Q: Which surface of the target does the binder cover?

A: The target is a globin domain-containing protein from Daphnia. The binder, a nanobody, lies across a mostly helical patch with adjoining loops, where hydrophobic and polar side chains mix.

Q: Here is the target sequence: MSHTSPNGSQLLEDLQREQPETIASSDDNPIDPVTGLSQRERDYIQQSWHHVRQDLKAAGLGFFQAFFKAHPDYQLKFKKFADVPADQLADNKSFLVHAMSVMNAVTMVVDSLDDIPKLVNELKNLGKNHGRHNIKTENFRNLTVVLVAFLESALGSQLFPEDVKQSWIKALDVVVGVVATGLPQPSPDDDAGSAM

And here is the starting nanobody: EVQLVESGGGLVQPGGSLTLSCAASGFTIRPYLMAWYRQAPGKKRELVAGIRSSGFALYMDSVKGRFTISRDNAKNSVYLQMNSLRAEDTAVYYCATNRKGYFPPYNPDGYDLWGQGTLVTVSS

A model of the two together, with the target as the first chain:
Amino acid sequence: MSHTSPNGSQLLEDLQREQPETIASSDDNPIDPVTGLSQRERDYIQQSWHHVRQDLKAAGLGFFQAFFKAHPDYQLKFKKFADVPADQLADNKSFLVHAMSVMNAVTMVVDSLDDIPKLVNELKNLGKNHGRHNIKTENFRNLTVVLVAFLESALGSQLFPEDVKQSWIKALDVVVGVVATGLPQPSPDDDAGSAM
Amino acid sequence: EVQLVESGGGLVQPGGSLTLSCAASGFTIRPYLMAWYRQAPGKKRELVAGIRSSGFALYMDSVKGRFTISRDNAKNSVYLQMNSLRAEDTAVYYCATNRKGYFPPYNPDGYDLWGQGTLVTVSS
């Protein structure tokens, strides 16, 4: 039985309206009624991320190398390293701070999978903070697609089999949806992105 | 010419210790990530430990606290000190290098040079 993640607006309403109650009839694999993530799915995400966090800086460098290769125009959104050549990014302090900030945000998501009110608050603030820089939902979605591809490549099929991969996709769809509700306006087309 | 050669494997009783060595030739290991993998009979090859050029080491949970990876760039060699050995540590141990990326992948396909392996047997 597959789950379809709702869009961010509907998900946020569901999370804010419901007090999480464990579905009592699912004795070994309770499903969080707000996010639709089962306990097994949450465990898969936490266990796979455990391997990544053993060298989080190296993971962040590898992820952003993949991200900027897939989306070269996104580097331009970061004024402090927009024009830094790819082979010099690993030595750029502003880039390292941002890369670690993103990796720490993913870690917060993973660590908060069992505390949905905390997760929602943190993700709403993340969206709010990025709305001032003309960052759109598509930018977050593109980041999550590259993140899943990076994890698959880095961990391999033994540590990242299909059901672990689908668990990440499902969770990140929820994350993007909640982040989007914190974005305050539909896309002014000025140069707000260059302020990053 | 470019190769990694493991040595130091053997038969040991549970609770015992072994030191594995990996000597590189045809290139210098100094700038590269070096790793130990193992493959038990009927199992897929799995990461045991890795060590970056900086000396930063990582370990799989099953060996943490019992195994120590180290490197000696002057001798162009990497070592695995294995203590408190258990039957489940029985495997062929491989030395490998990842010369392409920043993150040491747990996927063995991310490593571009492998040694021939050395057998470690832990039996009671």

How should I read the comparisons?

A: Every structure and outcome reflects a computer prediction of the interface, with nothing measured at the bench. Each design is compared with its parent, the best design up to that point. Residues are numbered sequentially along each chain, without an antibody numbering scheme.

Q: What does F56M do in the binder's CDR2?

A: The modelled interface improves, and this design becomes the parent. F56 rests against target Q54 and D55, whereas methionine lies against H51 and Q54. Elsewhere, binder L58 gains contact with target H51 and L159, and binder L47 makes a backbone hydrogen bond to target Q158. The flexible side chain may let the binder settle differently, offsetting losses that include the salt bridge from binder R52 to target D55.

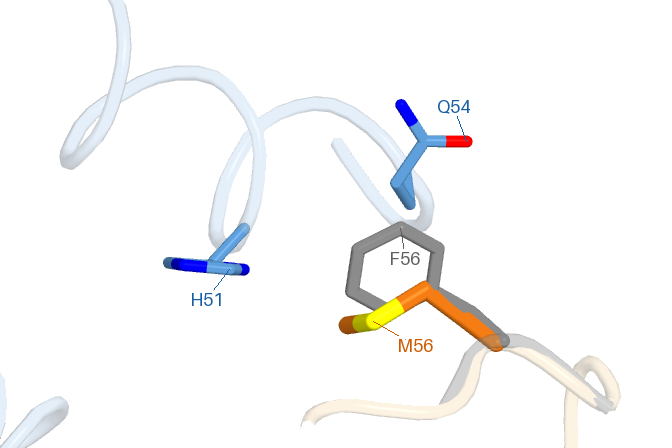
F56M near target H51 and Q54, with the old binder laid onto the new pose, the old side chain gray, the new one orange and target residues blue. Dashes in these pictures mark polar contacts in a single prediction; some don't hold up in repeat predictions, and the text doesn't count them.

Q: What about Y106M, in CDR3?

A: The predicted effect is negative, so Y106 stays. The tyrosine makes a backbone-to-backbone hydrogen bond with target A154 and leans on L155. Methionine keeps that bond and adds another to target S153, but packs against A154 in place of L155. Backbone bonding apparently cannot make up for the ring's hydrophobic fit.

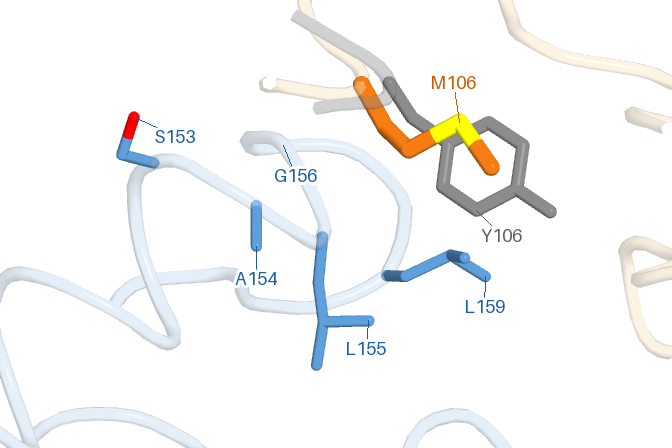
Y106M with target S153, A154, L155, G156 and L159.

Q: And Y106L at the same position?

A: This mutation is predicted to diminish binding and is not kept. Where tyrosine has defined contacts with target A154 and L155, the leucine design cannot be placed reliably on the target. Hydrophobic character alone seems insufficient here.

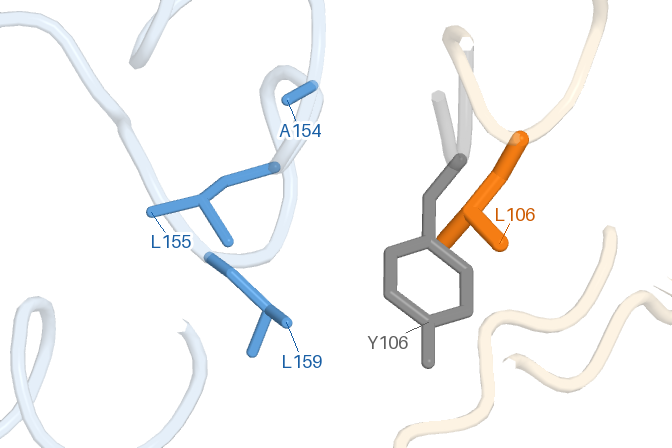
Y106L with target A154, L155 and L159.

Q: How does Y102G, also in CDR3, fare?

A: The modelled interaction is about as strong as before, and the parent keeps Y102. Glycine gives up the tyrosine's contacts with target L61, Q65 and A90, and the binder shifts. The salt bridge from binder R52 to target D55 returns, as does a hydrogen bond from binder Y106 to the backbone of target H51. These gains may balance the losses.

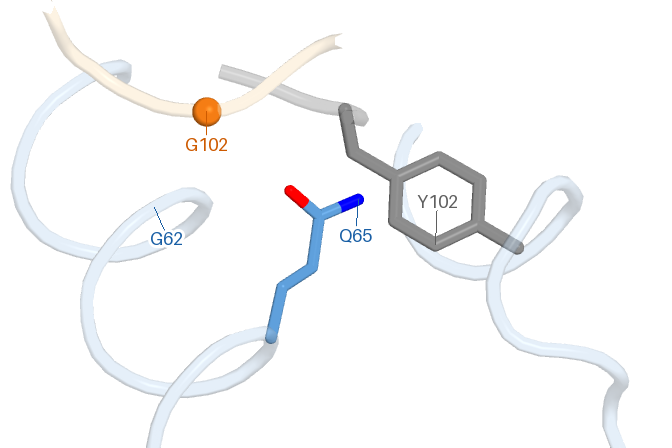
Y102G near target G62 and Q65, with the old binder laid onto the new pose.

Q: What happens with L58V+Y102P+F103Y+P105S, spanning CDR2 and CDR3?

A: The modelled interaction gets stronger, and all four mutations carry forward. V58 touches target H51 and L159 just as leucine does. P102 keeps the contact with target L61 but drops Q65 and A90. Y103 retains the phenylalanine's packing against target A58, A59, F150 and A154, trading V52 for D55. S105 stays against target A154 and adds a hydrogen bond to the backbone of S153, which proline cannot donate. Binder N107 bonds to that backbone too. The added polar contacts may help, but no single mutation can take the credit.

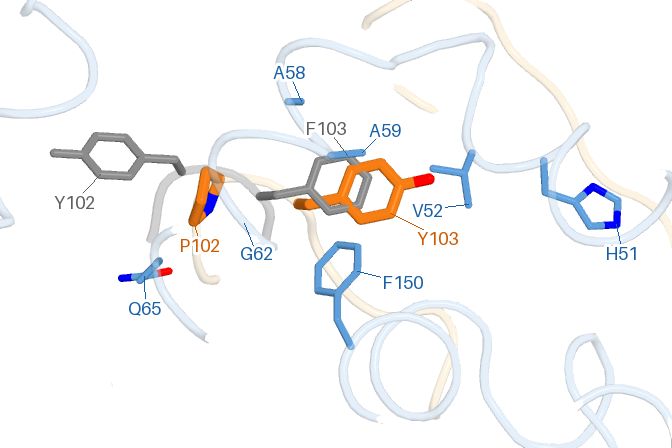
F103Y+Y102P with target H51, V52, A58, A59, G62, Q65 and F150.

Q: What does Y106A do to this parent?

A: The modelled interface deteriorates sharply, and the mutation is dropped. In the parent, Y106 lies against target L155 and L159 while its backbone bonds to A154. With alanine, no dependable binding arrangement emerges. A methyl group is probably too small to cover those leucines.

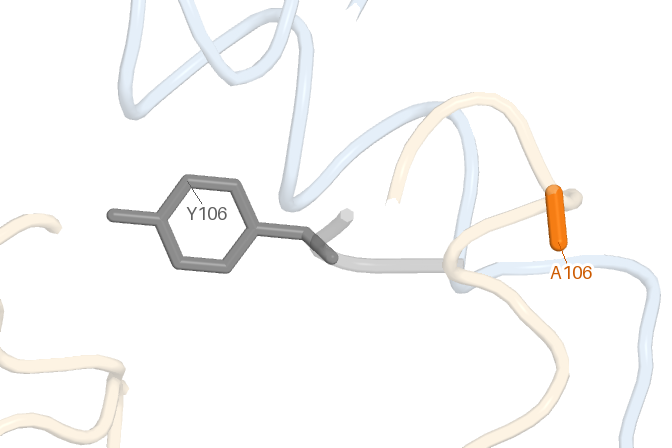
Y106A, with the old binder laid onto the new pose and no target residue drawn.

Q: And P108A, further along CDR3?

A: Predicted binding gets weaker, so P108 remains. Neither proline nor alanine touches the target consistently, but neighboring binder N107 loses its hydrogen bond to the backbone of target S153. Proline restricts backbone motion, so it may contribute indirectly by holding the loop in shape.

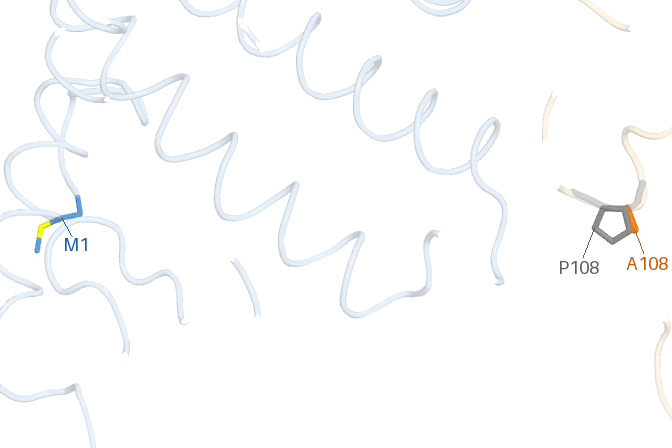
P108A with target M1.

Q: How does Y103W turn out?

A: Its predicted effect is strongly negative, and Y103 is retained. Tryptophan still meets target A58, A59 and A154, but exchanges D55 and F150 for V52 and L155. Binder S105 gains a hydrogen bond to the target backbone while binder N107 loses one. The larger double ring may be unable to sit where a single ring reaches target F150.

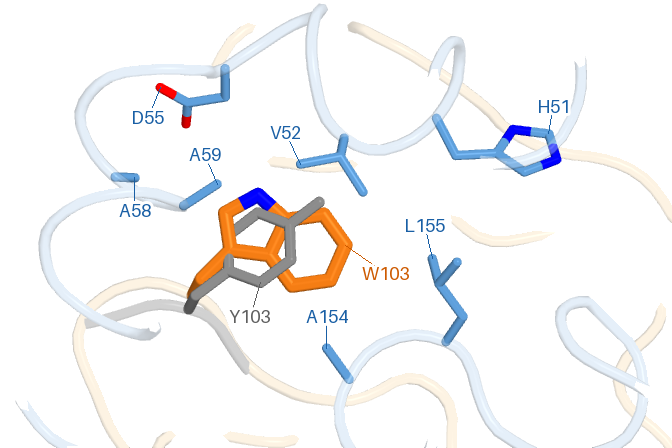
Y103W with target H51, V52, D55, A58, A59, A154 and L155.

Q: What about P102G?

A: The modelled interaction gets much weaker, so proline stays. P102 rests on target L61, whereas the glycine design has no trustworthy placement. Glycine here makes little difference in the earlier parent, so its cost depends on context. Perhaps this version of CDR3 relies on proline's stiffness, while the earlier one can settle into another arrangement.

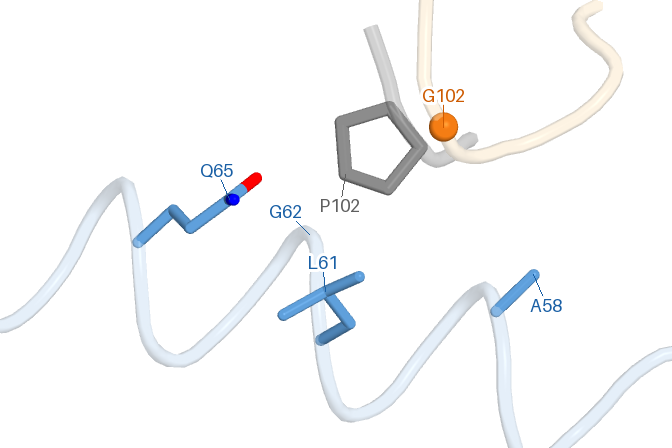
P102G with target A58, L61, G62 and Q65.

Q: What does P108S give?

A: The modelled interface deteriorates, leaving the parent unchanged. Serine, like proline, makes no lasting contact with the target. Binder N107 picks up target G156 but loses its bond to the S153 backbone. With both alanine and serine falling short, a role for proline in shaping the loop looks more likely.

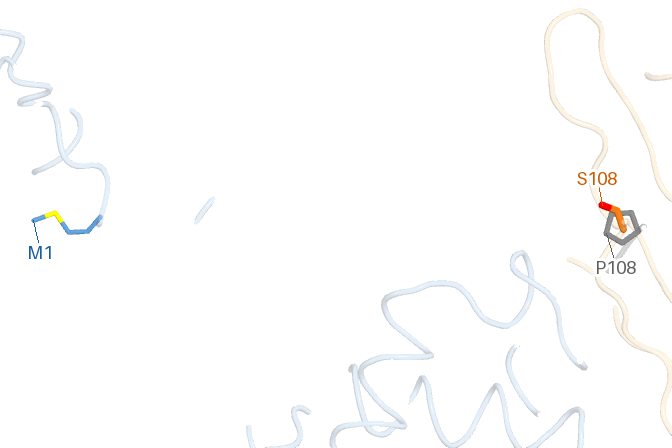
P108S with target M1.

Q: Back in CDR2, what is the effect of M56Y?

A: It is predicted to boost binding greatly, and this design becomes the parent. Tyrosine keeps the methionine's contacts with target H50, H51 and Q54 and adds a hydrogen bond to H51. In CDR3, S105 gains a bond to the backbone of target A154, while binder N107 loses its bond to target S153. A side chain that both packs and hydrogen-bonds plausibly suits this polar stretch of helix.

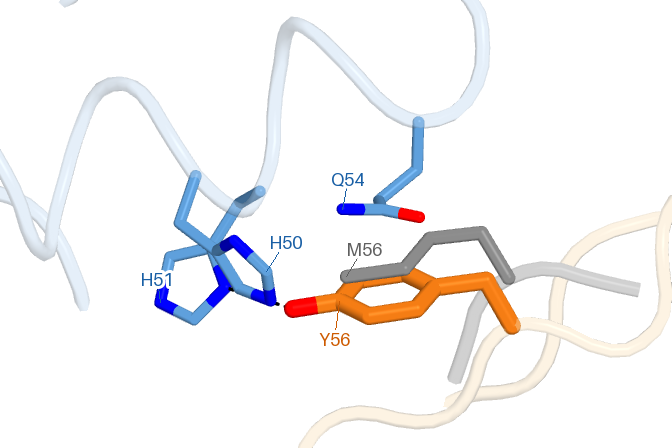
M56Y with target H50, H51 and Q54.

Q: How about N107G in CDR3?

A: The predicted effect is neutral, and the parent keeps N107. The asparagine only grazes target S153, A154 and G156, and glycine brushes A154, L155 and G156 just as lightly. This side chain seems to contribute little in the current parent.

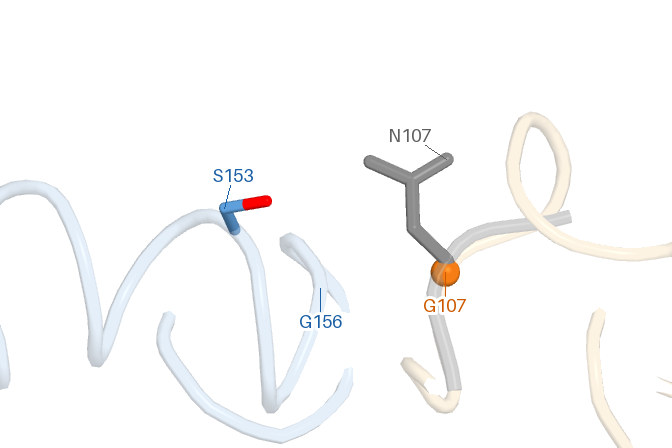
N107G with target S153 and G156.

Q: What does Y106A do with Y56 in place?

A: Predicted binding again gets far weaker, and Y106 stays. The tyrosine's packing on target L155 and L159 and its backbone bond to A154 give way to a complex too uncertain to interpret. The gain in CDR2 apparently cannot replace this CDR3 anchor.

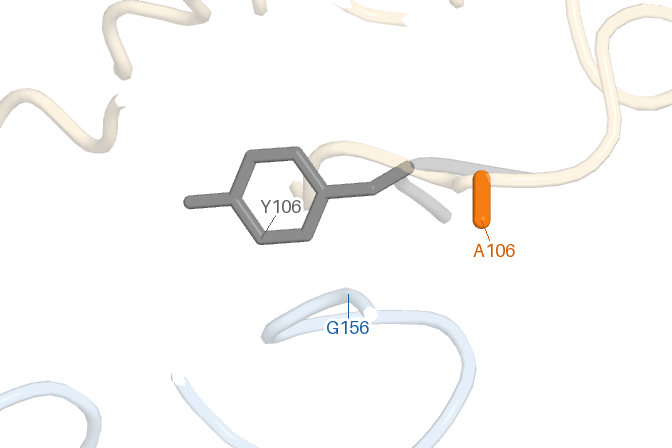
Y106A near target G156, with the old binder laid onto the new pose.

Q: And Y56T?

A: The modelled interface holds about level, so Y56 remains in the parent. Threonine keeps the contact with target Q54, loses H50 and H51, and hydrogen-bonds to D55 instead, as does binder S54. A large ring therefore seems optional. Tyrosine and threonine share a hydroxyl that phenylalanine and methionine lack, which suggests that a hydrogen bond to this polar patch matters more than size.

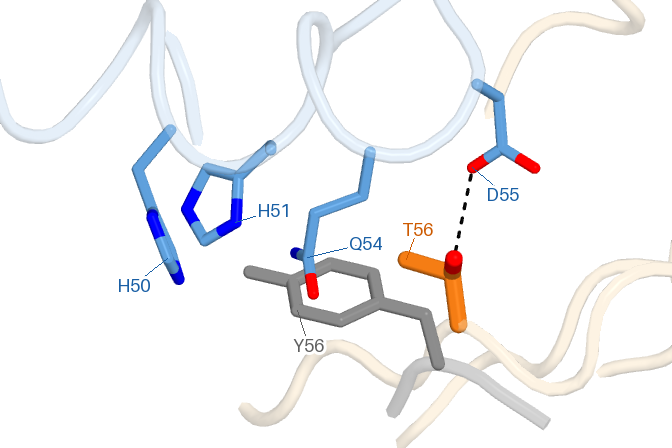
Y56T with target H50, H51, Q54 and D55.

Q: What comes of Y103V?

A: The modelled interaction weakens, and the mutation is not carried forward. Tyrosine spans target A58, A59, F150 and A154, while valine reaches only F150. Binder P102 also comes away from target L61 and Q65, and new contacts from binder L47 and R52 do not compensate. Taken with the tryptophan design, this suggests a site sized for a single aromatic ring.

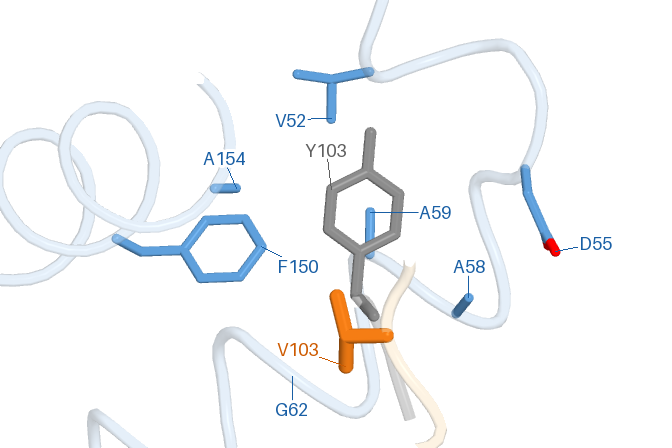
Y103V with target V52, D55, A58, A59, G62, F150 and A154.

Q: What does V58Y do in CDR2?

A: The predicted effect is negative, so V58 stays. Both side chains touch target H51 and L159. Binder R52 regains its salt bridge with target D55, while binder P102 loses target Q65. These contacts do not clearly explain the result, though the extra bulk might nudge the binder out of position.

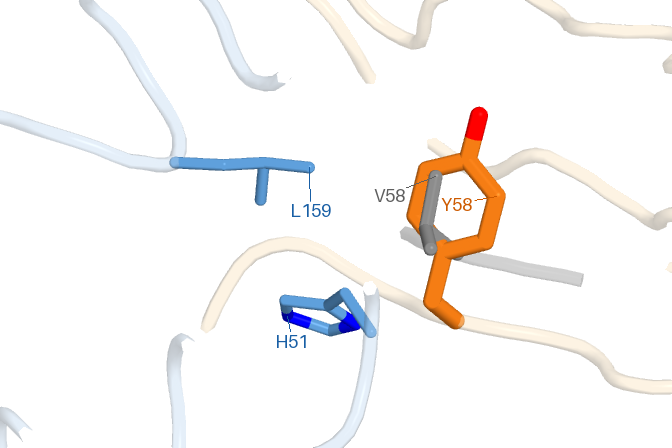
V58Y with target H51 and L159.

Q: Which design ranks highest overall?

A: The one carrying F56Y+L58V+Y102P+F103Y+P105S relative to the start. Its modelled interface is far better than the starting one and is predicted with confidence.

Its sequence is: EVQLVESGGGLVQPGGSLTLSCAASGFTIRPYLMAWYRQAPGKKRELVAGIRSSGYAVYMDSVKGRFTISRDNAKNSVYLQMNSLRAEDTAVYYCATNRKGPYPSYNPDGYDLWGQGTLVTVSS

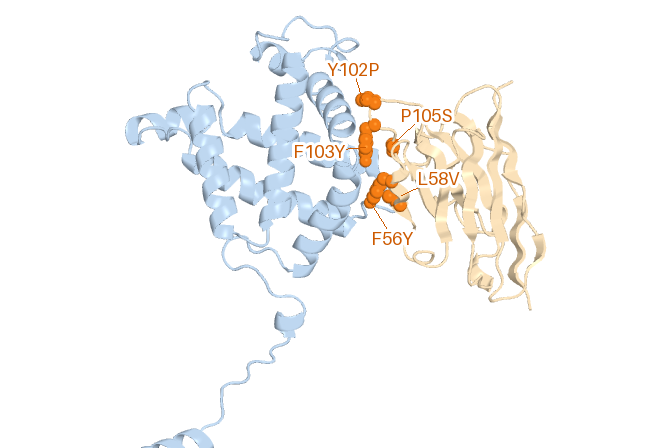
The whole final complex, with the target pale blue, the binder pale orange and the side chains that differ from the start as orange spheres.

Q: What does this target want from a binder?

A: The predictions favor two aromatic anchors in CDR3. Binder Y103 fits a single ring against target A58, A59, F150 and A154. Binder Y106 covers target L155 and L159 while pairing its backbone with A154. Around them, the favored loop has proline at 102, against target L61 and Q65, and proline at 108, probably for shape. Binder S105 bonds to the backbone of target S153 and A154, although its separate contribution is untested, and position 107 tolerates glycine.

In CDR2, they favor a hydrogen-bonding side chain at 56, either tyrosine reaching target H51 or threonine reaching D55, and a modest aliphatic one such as valine at 58, against target H51 and L159. Framework L47 adds a backbone hydrogen bond to target Q158.

The predictions argue against methionine, leucine or alanine at binder position 106, tryptophan or valine at 103, tyrosine at 58, alanine or serine at 108, and glycine at 102 in this version of the loop.